Fitting a minibinder to heat shock protein C

Burying an aromatic side chain is usually favorable, while burying a charge is costly unless it finds a partner. This site on heat shock protein C from Advenella incenata presents both: strands bearing aromatic rings, with acidic and basic residues among and around them. The binder meets this surface with two helices.

Target sequence: MNSWRPFCLAEQTYELTHLDKYVHTYVQPAKGDNPERKYVVEISFSLHCFTRGPESGESTKTPYAYSDAKETRIFDTRRYELSKSLKTIVEQLPMSACFHTNHSTYFSIKHINEQGVVEDYEIYFSVSKPAGRDSKLQIFVITAYPRDREYTNKPAGRRNKKINFFVILNNVLQGKATRPAP

Starting binder: DEDEDDLRRRIGRLFDRVQQDFDRRWRRNGGRFSSSEEYNRAYDKMFDKFEREFDKIMNEYERRQRRKRRQQ

A model of the two together, with the target as the first chain:
Amino acid sequence: MNSWRPFCLAEQTYELTHLDKYVHTYVQPAKGDNPERKYVVEISFSLHCFTRGPESGESTKTPYAYSDAKETRIFDTRRYELSKSLKTIVEQLPMSACFHTNHSTYFSIKHINEQGVVEDYEIYFSVSKPAGRDSKLQIFVITAYPRDREYTNKPAGRRNKKINFFVILNNVLQGKATRPAP
Amino acid sequence: DEDEDDLRRRIGRLFDRVQQDFDRRWRRNGGRFSSSEEYNRAYDKMFDKFEREFDKIMNEYERRQRRKRRQQ
């Protein structure tokens, strides 16, 4: 999806242009004998970043319905407000702890809200390169959801190991599998 | 690609189910836990469940992709 139409409810309009597809360049700094490297990446966001699935028994014939070509979902104000941070979070992936998912093209991060101890975010994204000599790297943000920090700031109990974001980008460019280190 | 789009949507729906399950437990506990340790254990259990289901979905997809390659 290249752009998201605004969600309209009664007289209120919720703009979604912060989730439109765009191109971003990540810069890996020079280090030792390795020169600076630039990665041109197309970034896109799932419908799920600002909508939720209907709950059991919930009708999708509601003023909150929001559809794309394949599914009708429910516009969710909480996810919408959280989604305003996603562009910044994705652009800061080089400074984030990224985690393997045991599957070479899907990764997660934990992000701490800039307002301090309000919530952690768990964000899932994929990194790929479509077929074609001139195709760009792609990041697709599948979803993000909060973790309540009022009780503790402990990380989730993950078995998956950390991976550097630039390693992810380079492996996808080279067609290498991204695996957890032994 | 149509298969990858379907996979992404399936993963998104998994997140919906897991979050809805956690929200129901939260409401049944009256919107509180007795300690931060109890909260963290409940959250970690929810997340472990998510990771197991995510692995199942991904393994099915990866098997399908291997079959398609062998048929080419």
């Amino acid at each position: 999806m290249n752009s998201w139409r605004p969600f309209c409810l009664a007289e209120q309009t919720y703009e979604l242009t912060h989730l439109d597809k765009y191109v971003h360049t990540y810069v890996q700094p020079a280090k030792g004998d390795n020169p600076e490297r630039k990665y041109v990446v197309e970034i896109s966001f799932s419908l799920h970043c600002f909508t939720r699935g209907p709950e059991s028994g919930e009708s999708t014939k509601t003023p909150y319905a929001y559809s794309d070509a394949k599914e009708t979902r429910i516009f969710d104000t909480r996810r919408y407000e959280l989604s305003k941070s996603l562009k910044t979070i994705v652009e800061q992936l080089p400074m984030s702890a990224c985690f393997h998912t045991n599957h070479s093209t899907y990764f997660s991060i934990k992000h701490i809200n800039e307002q301090g101890v309000v919530e952690d975010y768990e964000i899932y994204f994929s990194v790929s390169k479509p077929a074609g000599r001139d195709s760009k790297l792609q990041i697709f943000v599948i979803t993000a959801y909060p973790r309540d920090r009022e009780y503790t700031n402990k990380p989730a109990g993950r078995r998956n190991k950390k991976i550097n974001f630039f390693v992810i980008l380079n492996n996808v460019l080279q067609g290498k599998a991204t695996r957890p280190a032994p | 690609d149509e298969d990858e789009d379907d996979l992404r949507r399936r993963i998104g729906r998994l997140f919906d189910r897991v979050q809805q399950d956690f929200d129901r437990r939260w409401r049944r506990n009256g919107g509180r836990f007795s300690s931060s340790e109890e909260y963290n254990r409940a959250y970690d259990k929810m997340f472990d469940k998510f990771e197991r289901e995510f692995d199942k979905i991904m393994n099915e997809y990866e098997r399908r992709q291997r079959r398609k390659r062998r048929q080419q």

All structures and effects here come from computation, not experiment. Each design changes the running best, initially the starting binder, and is compared with it.

Problem. Is R8H+F47M predicted to retain less affinity than the running best?

Solution. No, it is predicted to hold more, and becomes the running best. In helix 1, Arg8 lay against target Phe140; His8 also reaches Ile142 and hydrogen-bonds to Tyr106, so a compact polar ring may suit this aromatic patch. In helix 2, Met47 trades phenylalanine's contacts with target Tyr124 and Arg158 for Arg159. Either change could be responsible.

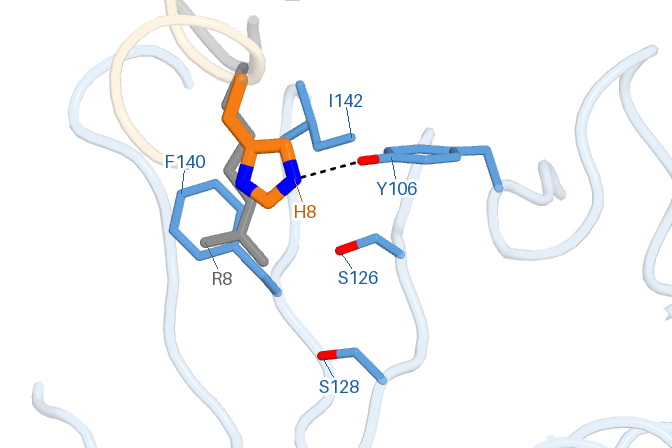
R8H near target Tyr106, Phe140 and Ile142, with the old side chain gray, the new one orange and target residues blue. In every panel, a dashed line is a polar contact in that particular model; a bond that most other predictions lack is treated as absent in the text.

Problem. Does D16S+Y39L leave predicted affinity intact?

Solution. No, predicted affinity drops sharply, and no reliable bound arrangement emerges. Binder Asp16 formed salt bridges with target Arg73 and Arg79, which short, neutral serine cannot replace. Binder Tyr39 hydrogen-bonded to target Arg147, which leucine's side chain cannot do. Either loss might unseat the binder.

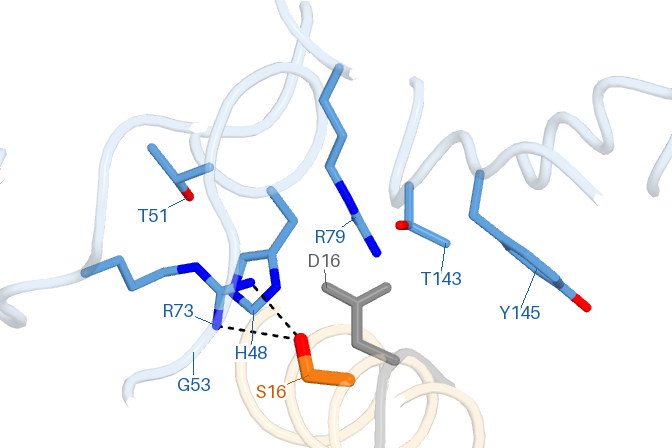
D16S near target Arg73, Arg79 and Thr143.

Problem. Is predicted binding better after D5N+I11V+R27H, or not?

Solution. Not. It is predicted to be much worse, and the binder shifts. Along helix 1, Asn5 loses aspartate's salt bridge to target Lys70, and the shorter Val11 keeps target Ile142 but lets go of Tyr106. Arg27 only grazed the target, so the first two changes seem likelier causes.

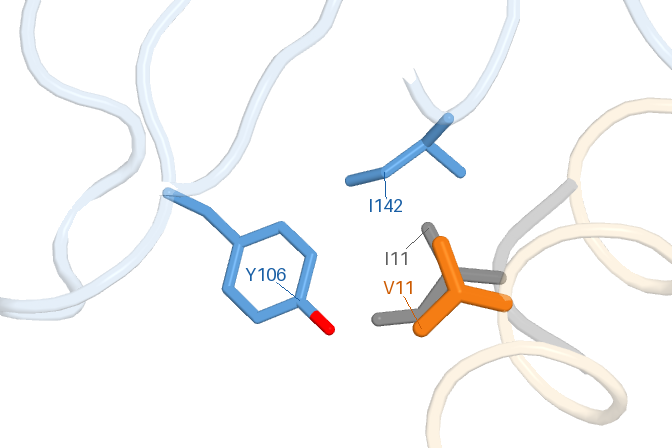
I11V beside target Tyr106 and Ile142.

Problem. Does H8Y+R9W+S36N retain less modelled affinity than the running best?

Solution. Yes, far less in the model, and the binder moves. The larger Tyr8 hydrogen-bonds to target Ser126 instead of Tyr106. Trp9 still reaches target Glu71, but arginine's salt bridges to Asp68 and Glu71 are gone. These losses probably outweigh Asn36's new contact with target Tyr151.

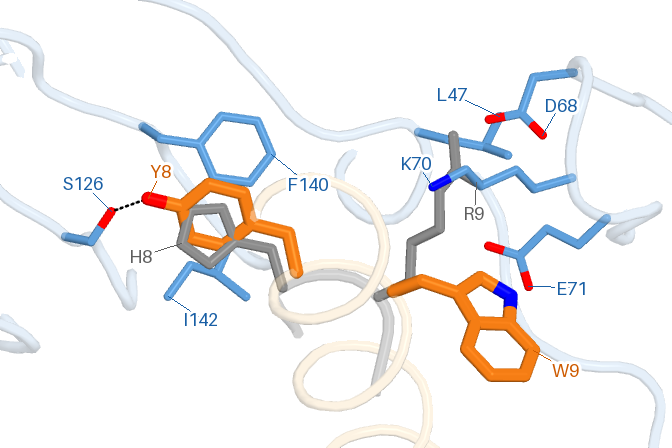
H8Y and R9W with target Asp68, Glu71, Ser126 and Phe140.

Problem. Is expected affinity intact after D44E+N59Q?

Solution. Yes, expected affinity is about the same, and the running best stays. In helix 2, Asp44 paired with target Arg158 and Arg159, whereas Glu44 merely brushes that loop. Gln59 loses a marginal contact with target His103. Exposed salt bridges can be worth little, which may explain the tolerance.

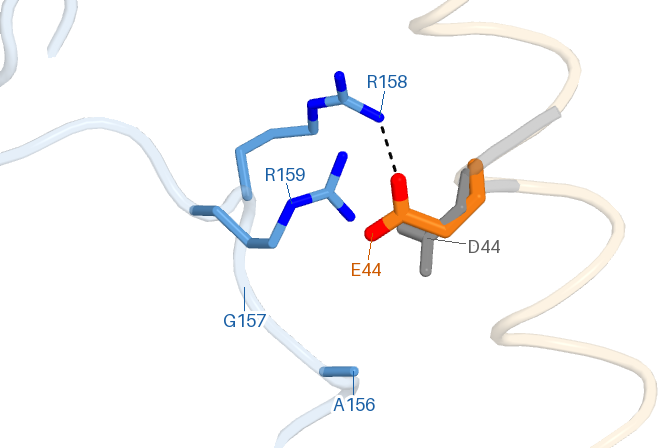
D44E beside target Arg158 and Arg159.

Problem. Is binding computed to be better after R9Y+M47F, or not?

Solution. Not. Computed binding is far worse, and the binder repositions. Tyr9 gives up the salt bridges to target Asp68 and Glu71, while the restored Phe47 leaves target Arg159 for Glu122, Tyr124 and Tyr145. Losing the charge at position 9 is again a plausible cause, though not an isolated one.

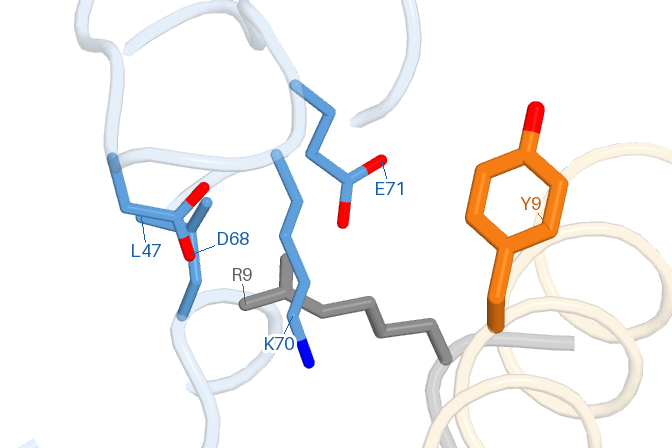
R9Y near target Asp68, Lys70 and Glu71.

Problem. Is F15V+Q19F+W26Y expected to retain less affinity than the running best?

Solution. No, it is expected to hold more, and all three helix 1 changes carry forward. Val15 keeps target Tyr124 and Thr143 but releases Tyr145. Phe19 replaces glutamine's hydrogen bonds to target Glu122 and Arg147 with a ring lying against both and Tyr145. Tyr26, like tryptophan, meets target Tyr151. Shrinking position 15 may make room for the ring one turn along.

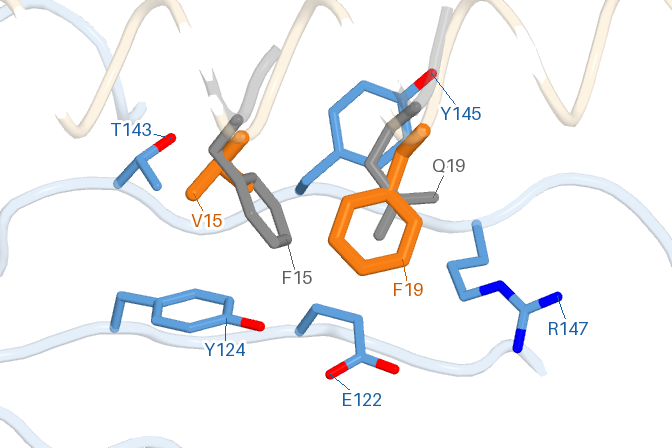
Q19F and F15V with target Glu122, Tyr124, Tyr145 and Arg147.

Problem. Does Q20R+E51S+M58L leave modelled affinity intact?

Solution. No, modelled affinity falls steeply. Arg20 rests against target Glu55, which glutamine only skimmed, and Leu58 keeps methionine's partners, target His103 and Tyr106. The clearest loss is in helix 2, where Ser51 cannot reproduce glutamate's salt bridge to target Arg159, although leucine might also fit less well.

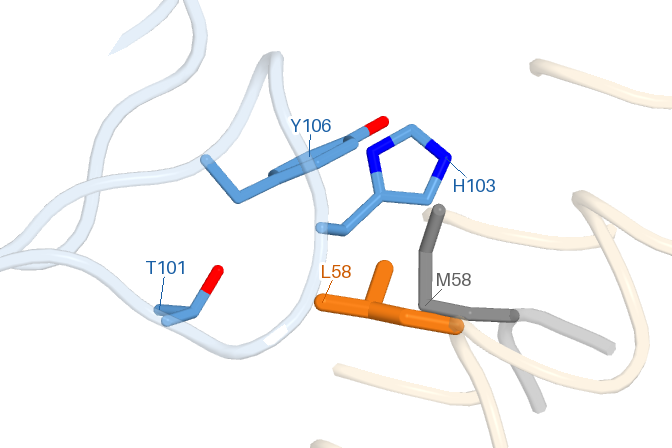
M58L beside target His103 and Tyr106.

Problem. Is predicted binding better after I11V+S36R+M47R, or not?

Solution. Not. The prediction is much worse. Val11 again loses target Tyr106, and position 36 switches from target Asn153 to Tyr151. Where Met47 lay against target Arg159, Arg47 pairs with Glu122 but sits near the positive Arg158. Repulsion may compound the lost packing.

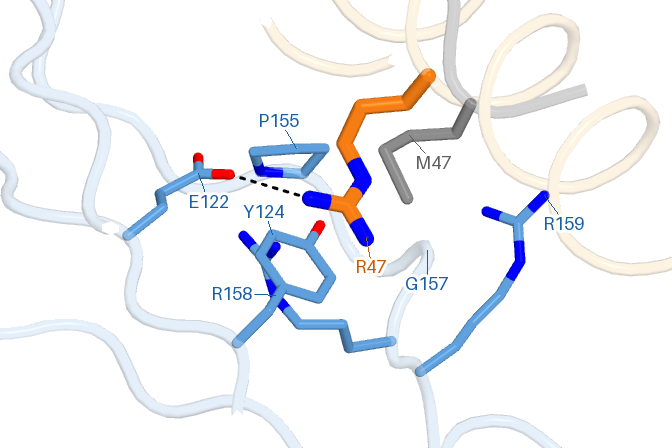
M47R among target Glu122, Arg158 and Arg159.

Problem. Does R9Q+F19L retain less computed affinity than the running best?

Solution. Yes, it is computed to retain less. Neutral Gln9 touches target Lys70 but forfeits the salt bridges to Asp68 and Glu71. Leu19 keeps target Tyr145 but loses Glu122 and Arg147, suggesting that a flat ring covers this surface better.

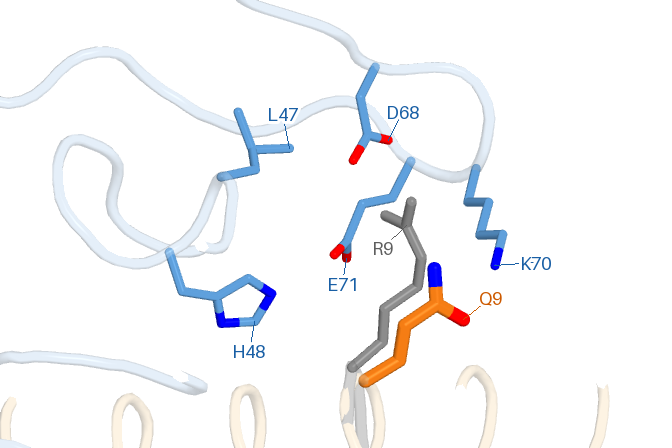
R9Q near target Asp68, Lys70 and Glu71.

Problem. Does predicted affinity stay intact with G12I+D55T?

Solution. No, predicted affinity plunges, and the model finds no dependable placement. Binder Gly12 sat just within reach of target His48, Ile142 and Thr143, where bulky, branched isoleucine may not fit. The helix 2 change could also matter, since Asp55 hydrogen-bonded to target His103.

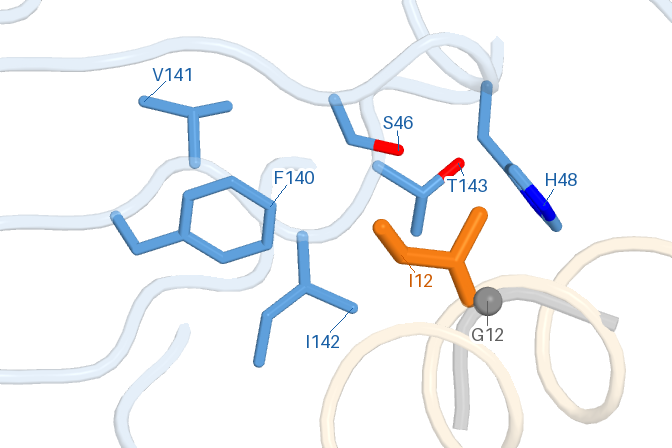
G12I, laid onto the earlier design's pose, near target His48, Ile142 and Thr143.

Problem. Is modelled binding better after I11V+Y43F, or not?

Solution. Not. Modelled binding is far worse. In helix 2, Phe43 keeps tyrosine's contact with target Arg147 and adds Arg158, while Val11 once more loses target Tyr106. The recurrence points to isoleucine's extra carbon, though I11V never appears alone.

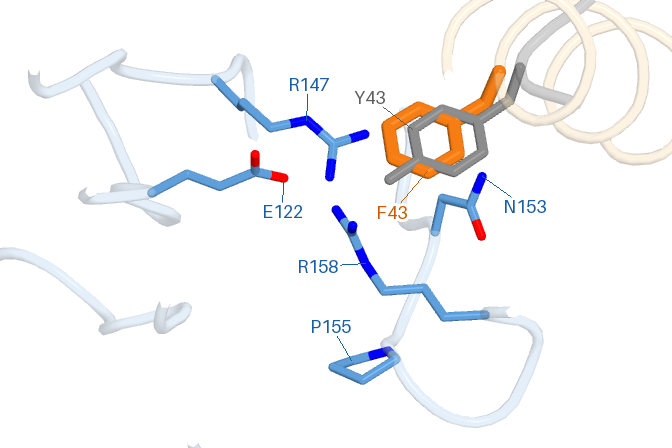
Y43F beside target Arg147 and Arg158.

Problem. Is D5W+R24I predicted to retain less affinity than the running best?

Solution. Yes, predicted affinity is lower. Trp5 leans on target Lys70 in place of aspartate's salt bridge, while position 24 only grazes target Glu55 before and after. A ring appears to be a poor substitute for the opposite charge.

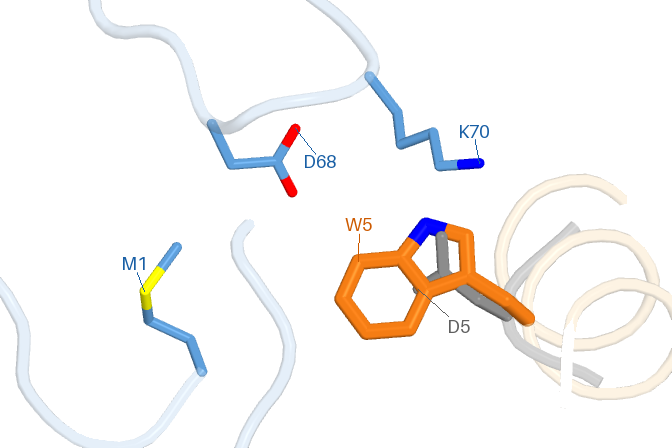
D5W near target Asp68 and Lys70.

Problem. Does E2Q+D5Y leave computed affinity intact?

Solution. No, computed affinity drops greatly. At the start of helix 1, Glu2 and Asp5 both formed salt bridges with target Lys70. Gln2 offers only a hydrogen bond and Tyr5 scarcely reaches it, so weaker electrostatic attraction is a likely reason.

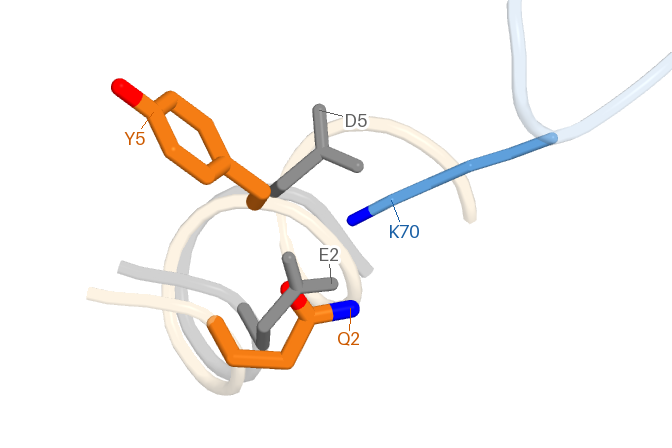
D5Y and E2Q beside target Lys70.

Problem. Is expected binding better after G12A+F54W, or not?

Solution. Better, yes, by prediction, and both changes are kept. Ala12 nestles against target His48 and Ile142, apparently filling a gap too tight for isoleucine; alanine also favors a helix more than glycine does. In helix 2, Trp54 keeps target Thr101, His103 and Tyr106, and its larger ring adds Tyr124. The two contributions cannot be separated.

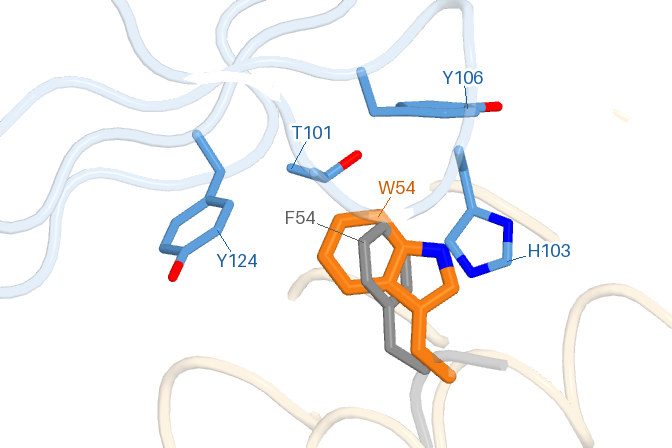
F54W with target Thr101, His103, Tyr106 and Tyr124.

This design is the best overall, predicted to bind far better than the start and modelled with a confident interface. It carries R8H+G12A+F15V+Q19F+W26Y+F47M+F54W.

Final binder: DEDEDDLHRRIARLVDRVFQDFDRRYRRNGGRFSSSEEYNRAYDKMMDKFEREWDKIMNEYERRQRRKRRQQ

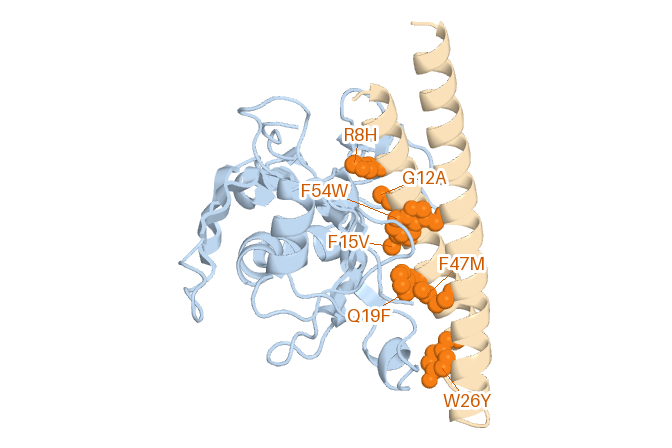
The final complex, with the target pale blue, the binder pale orange and side chains that differ from the start as orange spheres.

Because changes always come in groups, individual preferences remain inferences. Over the target's strands, the predictions favor close-fitting side chains: binder His8 and Ile11 against target Tyr106 and Ile142, small Ala12 beside His48, and Val15 against Tyr124. They favor broad rings at binder positions 19 and 54, covering target Tyr145 and Arg147, and His103, Tyr106 and Tyr124, respectively.

Around this core, they favor complementary charges: binder Glu2 and Asp5 for target Lys70, Arg9 for Asp68 and Glu71, Asp16 for Arg73 and Arg79, and Glu51 for Arg159, with neutral, flexible Met47 nearby. They disfavor neutralizing those charges, shortening Ile11, crowding position 12, or putting a positive charge at position 47 beside the target's arginine-bearing loop.